The target is a LysR family transcriptional regulator from Bacillota.

Target sequence: MKLTQIEYFITVCECGSFSRAAEKCHISQPGISKAIRELEEECGVALFQRNRNNIQITRRGRILLEHARQFQNHYRNLCQVVRTLGTGKALIRIGIATMRGNTIFPQIHGAFLKSHPQITIETVEETTKVLYELLDRQEIDFALCVTNRLPEEPNHCLLLRKSYLKLFVRQDHPLARRETVDLTELRNIPLVLFSDHFDQTAYIRHMFAQSGVHPWILHQTTQVFTILEYIRSEGAAGFLTEEIAQQEPDLHAVSVRQFRPAYITLDWNKDLHFNPAMEEFVRFVKKGLPSA

Starting binder sequence: SRRPPLTEADDARHRRLQRRFYRKHAGDFARFAELRANAPGNPTIARQARYLGLFLFTEEIMFEFIPSGDDPSLQALGRSDE

The predicted pose of the binder on its target:
């Protein structure tokens, strides 16, 4: 088995075409086809099924592809070591789900690098789907993701934040002692909301409608500080992200039964080979960096 | 034992929602960057930056958090502009 045969096999799988793979690898189509047949002969099984219009990977081909990608990732990691020998810096590759209002990664990144100047972090921004694909191919080491569910088996997932919209009230409000309220309990509670132009307001109205409740809306505003003033001065209730509670200790945040959390996670492949820098990064994150 | 894979339709919807969100809030992100640049040494500006950031984060996760098919009642939120 030759390294070029593995490279060609992966490329054919990615392109779905011998012709396109041959172009990408700068080899003739008969040349790449021969390399694949030699690999199939060594395996003793077909790796592709062909019909008149396309090729499809076999079940056995998928098994080989998984291992071939892991080998390619280890080879790429070796090349990275070679490139970094002169600098003395270890490398971590992190995919980040596109979240431009996100301060979580910049805070982790800045704090980690201050205490670990010997480590280089390279980042890419992609959608969550692409990040999962990059993790599966081991083209990134970690992915910072947003999701509405944690995986059933969290062995390769670290929960960084669980974030809710919560009902904020002043501390002498009747609901302030509650751990959780149902939206049906809010029929006669004066509310202050953000403007209808905002997506969180649309979400809240939708959830009230699903619960069969017409909310009592005292005021709507584009200003978070106006919401806080109505809560303090008028005894209204408002929906804000729970992170605001840390900044407004005189207010109480009550969970809402109908609202679902957002989860922000750090994910990695089950087969990731941890180096010492990666171990230190996960340990650093596990120490529960406070939300800033 | 793994998370269900996201479909191409999920990804296309996600990309549409991201474009809508960034277009809608382009001015807010510019203001956020300005406030952060001026925040060192100014507690009032730092507080404004913090709350604008939390607002933008909350708005962004509402749409990135509502993937296709998981909760039919929430899918309508992702199509409010369409």
């Amino acid at each position: 088995m030759k390294l070029t045969q593995i490279e060609y096999f992966i490329t054919v799988c990615e392109c779905g075409s011998f012709s396109r793979a041959a172009e990408k690898c700068h080899i003739s189509q008969p040349g790449i086809s021969k390399a694949i047949r030699e690999l199939e002969e060594e395996c003793g099984v077909a790796l592709f099924q062909r019909n008149r219009n396309n090729i499809q990977i076999t079940r056995r081909g998928r098994i080989l592809l998984e291992h071939a990608r892991q080998f390619q990732n280890h080879y790429r990691n070796l090349c990275q070591v070679v490139r970094t020998l002169g600098t003395g810096k270890a490398l971590i590759r992190i995919g980040i789900a596109t979240m431009r209002g996100n301060t979580i990664f910049p805070q982790i990144h800045g704090a980690f690098l201050k205490s670990h100047p010997q480590i280089t972090i390279e980042t890419v921004e992609e959608t969550t789907k692409v990040l999962y694909e990059l993790l599966d191919r081991q083209e990134i080491d970690f992915a910072l993701c947003v999701t509405n569910r944690l995986p059933e088996e969290p062995n390769h997932c670290l929960l960084l934040r669980k974030s809710y919209l919560k009902l904020f009230v002043r501390q002498d409000h009747p609901l302030a002692r509650r751990e959780t309220v149902d939206l049906t309990e809010l029929r006669n509670i004066p509310l202050v909301l953000f403007s209808d132009h905002f997506d969180q307001t649309a979400y809240i109205r939708h959830m009230f409608a699903q619960s069969g409740v017409h909310p009592w809306i005292l005021h709507q505003t584009t200003q978070v500080f106006t919401i806080l003033e109505y809560i303090r001065s008028e005894g209204a209730a408002g929906f804000l992200t729970e992170e605001i509670a840390q900044q407004e200790p005189d207010l109480h945040a009550v969970s809402v039964r109908q609202f679902r959390p957002a989860y922000i996670t750090l994910d990695w492949n089950k087969d990731l080979h941890f180096n010492p820098a990666m171990e230190e990064f996960v340990r650093f994150v596990k120490k529960g960096l406070p939300s800033a | 034992s793994r998370r269900p894979p996201l479909t191409e339709a999920d990804d296309a919807r996600h990309r549409r929602l991201q474009r809508r969100f960034y277009r809608k809030h382009a001015g807010d992100f510019a203001r956020f960057a300005e406030l952060r640049a001026n925040a060192p040494g100014n507690p009032t500006i730092a507080r404004q930056a913090r709350y604008l950031g939390l607002f933008l984060f909350t708005e962004e996760i509402m749409f990135e958090f509502i993937p296709s098919g998981d909760d039919p009642s929430l899918q309508a939120l992702g199509r409010s502009d369409e």

All structures and outcomes here are computed, so each verdict rests on a prediction and not on a laboratory measurement.

The first variant carries p.Glu64Ser in binder helix 2, where the glutamate only grazes target Thr98. Predicted binding is essentially unchanged, and the starting design remains the running best. Ser64 finds no lasting partner, while binder Phe57 gains contact with target Met99 and binder Tyr22 loses target Thr98. The long acidic side chain seems to contribute little in this design.

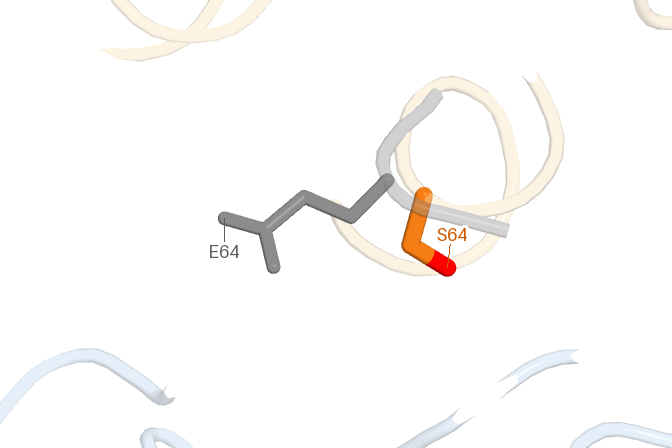
The p.Glu64Ser site is overlaid with the old side chain in gray and the new in orange; target residues, blue in close-ups, are too distant to be drawn here. Each close-up shows one of several predicted models, with close polar atoms joined by dashes; the text counts only contacts that most of the models share.

In the binder's N-terminal loop, p.Arg3Asn replaces an arginine that hydrogen-bonds to target Tyr132 and Thr265, lies against Tyr132, Thr147 and Pro151, and forms a salt bridge with Asp267. The swap is predicted to leave binding about the same and is not kept. Asn3 rests on target Arg149 and hydrogen-bonds to the backbone of Leu150, which may compensate for the arginine's lost interactions.

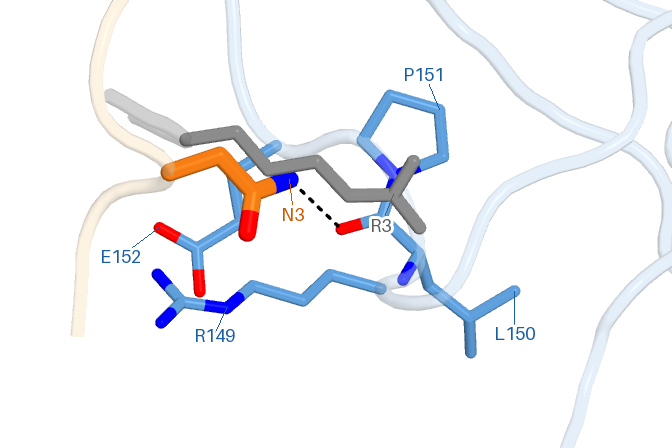
The p.Arg3Asn swap appears beside target Arg149, Leu150, Pro151 and Glu152.

The swap p.Asp70Thr removes a negative charge from a binder loop position with no stable target contact. Modelled binding holds level, so the running best stands. Thr70 is equally unengaged, which probably explains the indifference, although binder Leu54 picks up a contact with target Thr241.

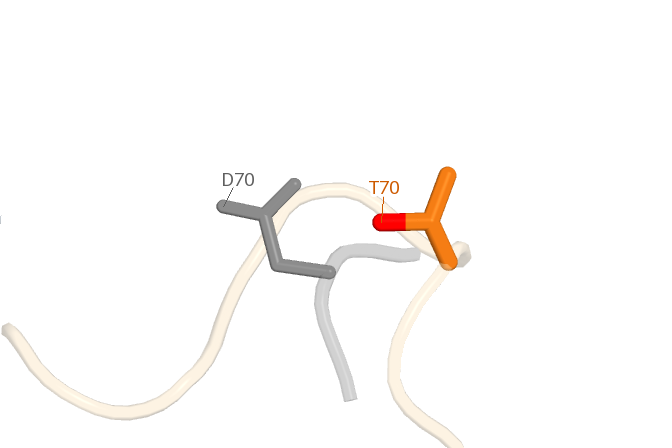
The p.Asp70Thr site is shown with no target residue near enough to draw.

In binder helix 1, p.Lys24Met alters a lysine that leans on target His197, hydrogen-bonds to its backbone and pairs with the charge of Asp199. No real change in binding is predicted, and lysine stays. Met24 keeps the contact with His197 but gives up both polar interactions, suggesting that these are dispensable or are offset by a new salt bridge from binder Arg2 to target Glu152.

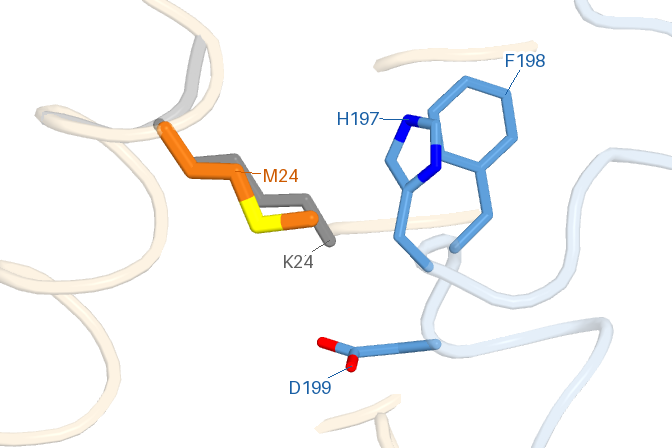
Target His197, Phe198 and Asp199 are drawn around p.Lys24Met.

Further along helix 1, p.Phe29Tyr adds a hydroxyl to a ring that sits against target Arg100 and Gly101. This swap is predicted to boost binding, and the variant becomes the running best. Tyr29 retains only the Arg100 contact and makes no hydrogen bond to the target, so the local contacts do not explain the gain. Elsewhere, binder Leu6 engages target Val130 and Glu133, and binder His14 meets target Thr127, while binder Arg3 loses interactions that include its salt bridge.

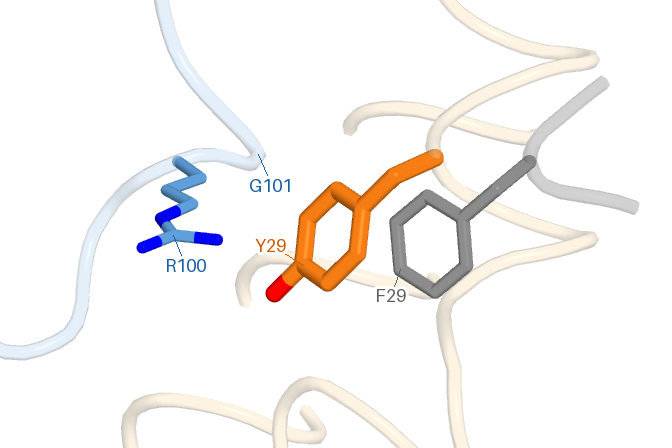
The p.Phe29Tyr swap is shown with target Arg100 and Gly101.

With Tyr29 in place, p.Leu56Tyr changes a helix 2 leucine that just brushes target Gly101. It is predicted to diminish binding sharply, and leucine is retained. The variant cannot be placed on the target with confidence, so its contacts are unknown. One plausible reading is that a long, rigid aromatic side chain does not fit beside the target's Gly101 loop.

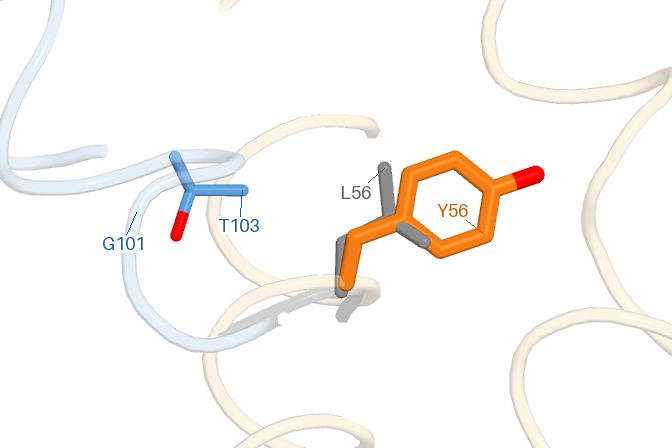
Target Gly101 and Thr103 accompany p.Leu56Tyr.

The variant p.Arg3Tyr returns to the N-terminal loop, where the running best holds its arginine near the like charge of target Lys129. Binding is expected to stay much as it is, and the swap is set aside. Tyr3 lies against target Tyr132. Trading a possible repulsion for an aromatic contact sounds favorable, but the neutral results with both asparagine and tyrosine suggest an adaptable loop that bears little load.

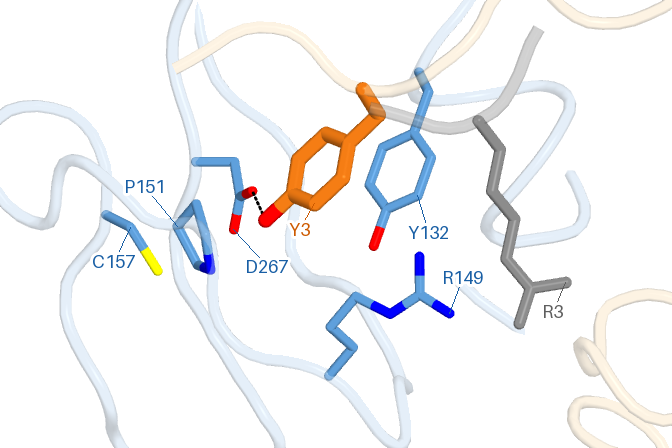
The p.Arg3Tyr swap is seen among target Tyr132, Arg149, Pro151, Cys157 and Asp267.

Near the end of binder helix 3, p.Asp81Leu replaces an aspartate that has no consistent partner on the target. A boost in binding is predicted, and Leu81 joins Tyr29 in the running best. The leucine makes only glancing contact with target Ala202, and binder His14 ceases to rest against target Thr127. So light a touch hardly explains the result; leucine's stronger helix preference or the removal of a charge may contribute.

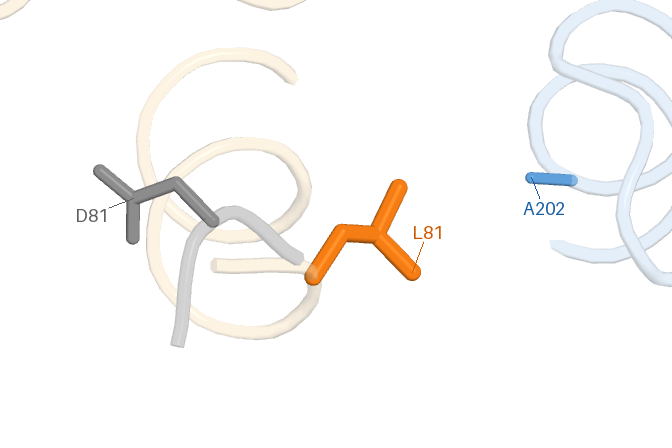
Target Ala202 is drawn next to p.Asp81Leu.

The swap p.Leu56Phe puts a ring without a hydroxyl in place of the helix 2 leucine that skims target Gly101. Predicted binding is greatly diminished, so the running best keeps Leu56. Phe56 still only skims Gly101, but distant interactions disappear, including a salt bridge from binder Arg3 to target Asp136 and a hydrogen bond from binder His14 to target Thr127. Since tyrosine also fares badly, the likely problem is the bulk or shape of the ring, which may disturb the binder's own packing or its seating on the target.

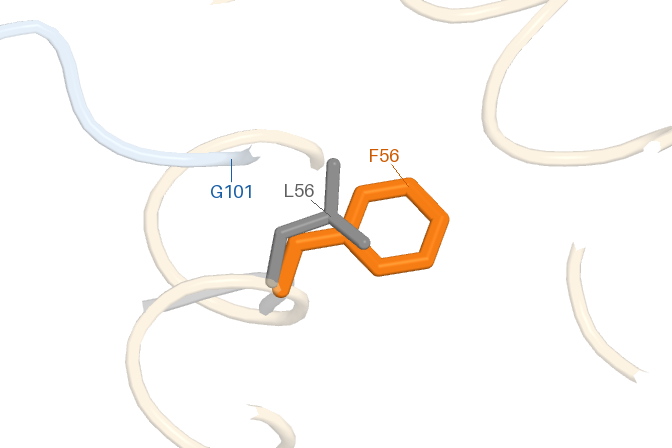
The p.Leu56Phe swap is pictured beside target Gly101.

Earlier in helix 2, p.Arg47Leu exchanges an arginine that lies on target Phe225 and forms a salt bridge with Glu248. The computed effect on binding is negligible, and the swap is not carried forward. Leu47 contacts target Phe225 and Gln247, while binder Arg50 gains a hydrogen bond to target Gln246. A hydrocarbon surface against Phe225, which either side chain can supply, may matter more than the charge.

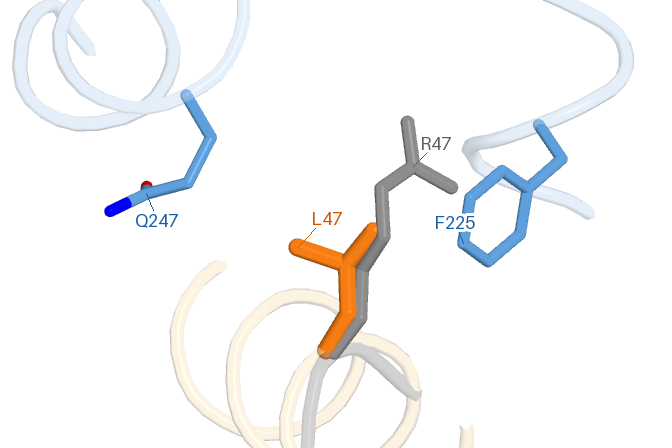
Target Phe225 and Gln247 are shown with p.Arg47Leu.

In helix 3, p.Gln75Phe replaces a glutamine in marginal contact with target Lys129. The change is predicted to diminish binding and is dropped. Phe75 has no persistent target contact, and binder His14 and Gln18 lose interactions with target Thr127. A hydrophobic ring with no target surface to cover may be a poor substitute for a polar side chain, though its link to those distant losses is unclear.

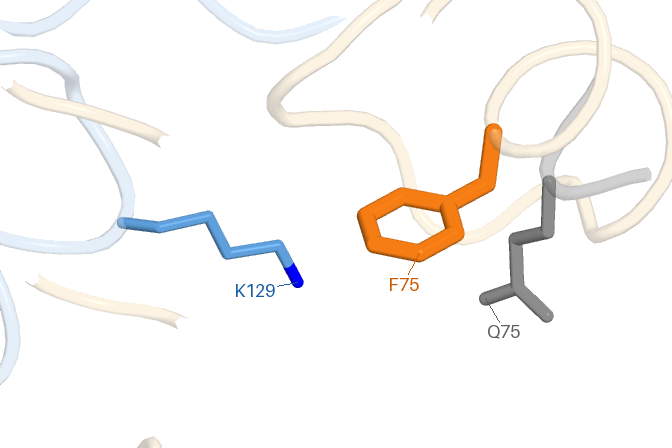
The p.Gln75Phe swap appears with target Lys129.

The variant p.Tyr51Gln alters a helix 2 tyrosine that nestles among target Val224, Phe225, Leu228, Gln247 and Glu248, and hydrogen-bonds to Glu248. The prediction is for severely diminished binding, so Tyr51 stays. No reliable arrangement of the complex emerges from which to read new contacts. Glutamine can form hydrogen bonds, but it probably cannot cover this largely hydrophobic patch as a broad ring does.

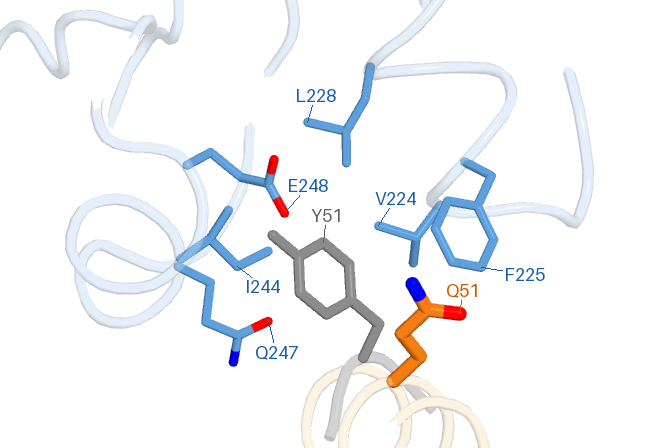
Target Val224, Phe225, Leu228, Ile244, Gln247 and Glu248 surround p.Tyr51Gln.

Toward the other end of helix 2, p.Phe65Met removes a ring that touches target Thr147, Asn148 and Ala262. Predicted binding scarcely moves, leaving the running best as it is. Met65 keeps only Asn148, but binder Ile66 and Leu77 gain contact with target Tyr203. These added hydrophobic contacts may balance the smaller footprint of methionine.

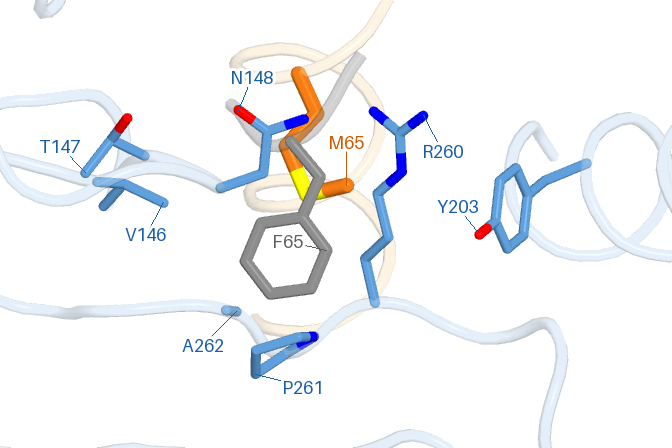
The p.Phe65Met swap is shown among target residues including Thr147, Asn148, Tyr203 and Ala262.

Nearby, p.Pro67Tyr replaces a helix 2 proline that makes no sustained contact with the target. The swap is predicted to boost binding, giving a running best with Tyr29, Tyr67 and Leu81. Tyr67 itself only brushes target Asp199. Binder Ser68, however, gains a hydrogen bond to the backbone of target Thr128, and target Thr127 regains packing with binder His14 while losing it with binder Glu64. Proline restricts the backbone and lacks an amide hydrogen, so its removal may let this segment settle more favorably.

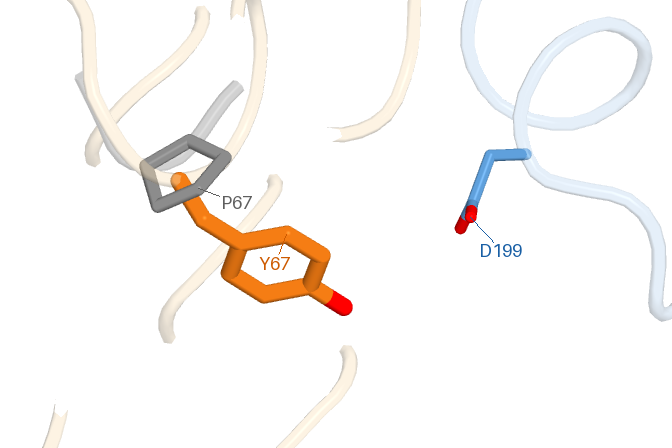
Target Asp199 is drawn alongside p.Pro67Tyr.

At the start of helix 1, p.Glu8Asn neutralizes a glutamate that now lightly touches target Glu14 and Cys15. Binding is predicted to be about equal, and glutamate is kept. Asn8 merely grazes target Glu14, consistent with a peripheral position where charge matters little.

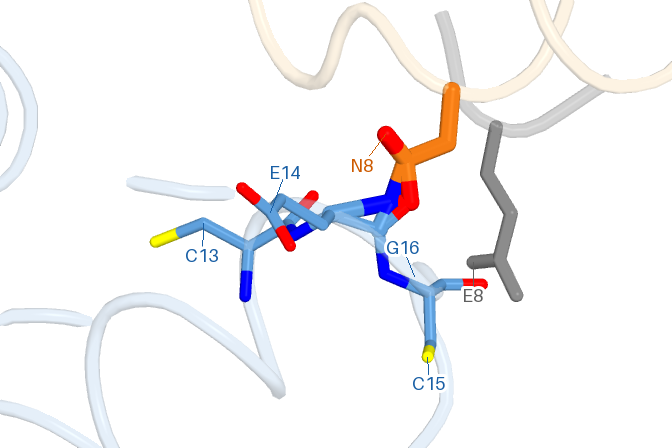
The p.Glu8Asn swap is seen near target Cys13, Glu14, Cys15 and Gly16.

In the N-terminal loop, p.Pro5Arg replaces a proline that just reaches target Glu133. This variant roughly ties the running best in predicted binding and is not adopted. Arg5 lies against target Glu66 and forms a salt bridge with it. An ion pair on a mobile loop may repay little more than the cost of shedding water and ordering the chain.

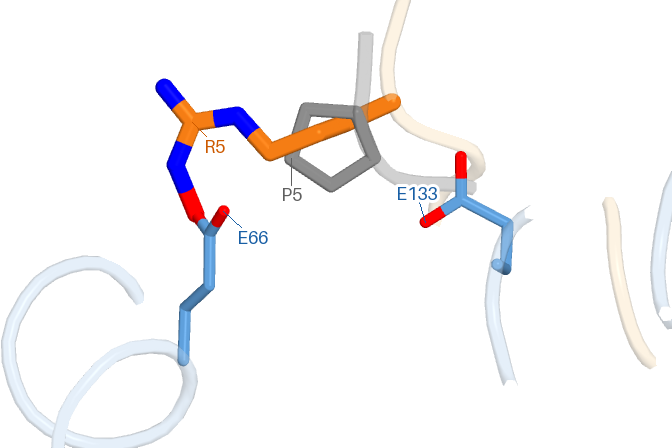
Target Glu66 and Glu133 are pictured with p.Pro5Arg.

The best design of the series combines p.Phe29Tyr, p.Pro67Tyr and p.Asp81Leu. Together they are predicted to boost binding greatly over the start, and the interface is modelled with confidence.

Final binder sequence: SRRPPLTEADDARHRRLQRRFYRKHAGDYARFAELRANAPGNPTIARQARYLGLFLFTEEIMFEFIYSGDDPSLQALGRSLE

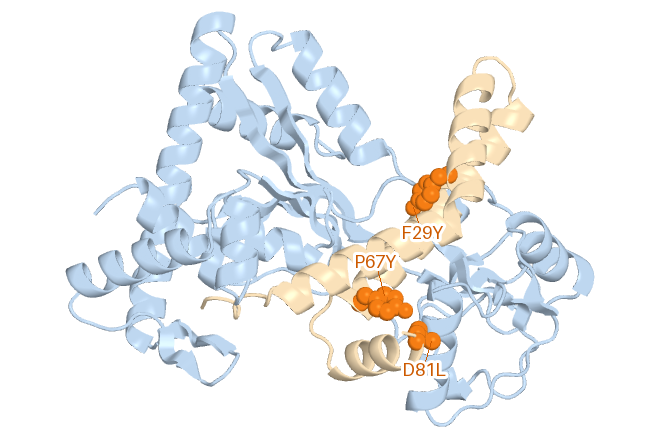
The whole final complex shows the target in pale blue and the binder in pale orange, with binder Tyr29, Tyr67 and Leu81 as orange spheres.

For this target, the predictions favor an interface carried by binder helix 2. Position 51 suits a tyrosine that covers target Val224, Phe225 and Leu228 while hydrogen-bonding to Glu248, and position 56 suits leucine despite its slight contact. In the final model, hydrophobic binder residues Phe55, Phe57, Ile61 and Met62 meet target Phe198, Ile264, Val146 and Tyr203, respectively. Binder Glu59 hydrogen-bonds to the target backbone at Asp199 and Gln200, and binder Glu60 does so at Arg100 and Gly101. Helix 1 adds hydrogen bonds from His14, Gln18 and Tyr22 to the target stretch from Glu125 to Thr127. Apart from 51 and 56, these positions are not varied, so their importance is inferred from contacts alone.

Around this core, the predictions favor tyrosine at binder position 29 beside target Arg100, tyrosine over proline at 67, and leucine over aspartate at 81. Binder positions 3, 5, 8, 24, 47, 64, 65 and 70 tolerate the swaps tried, and adding or removing a single salt bridge there makes little predicted difference. The changes to avoid are an aromatic ring at 56, phenylalanine in place of the polar Gln75, and trading the Tyr51 ring for a smaller polar side chain such as glutamine.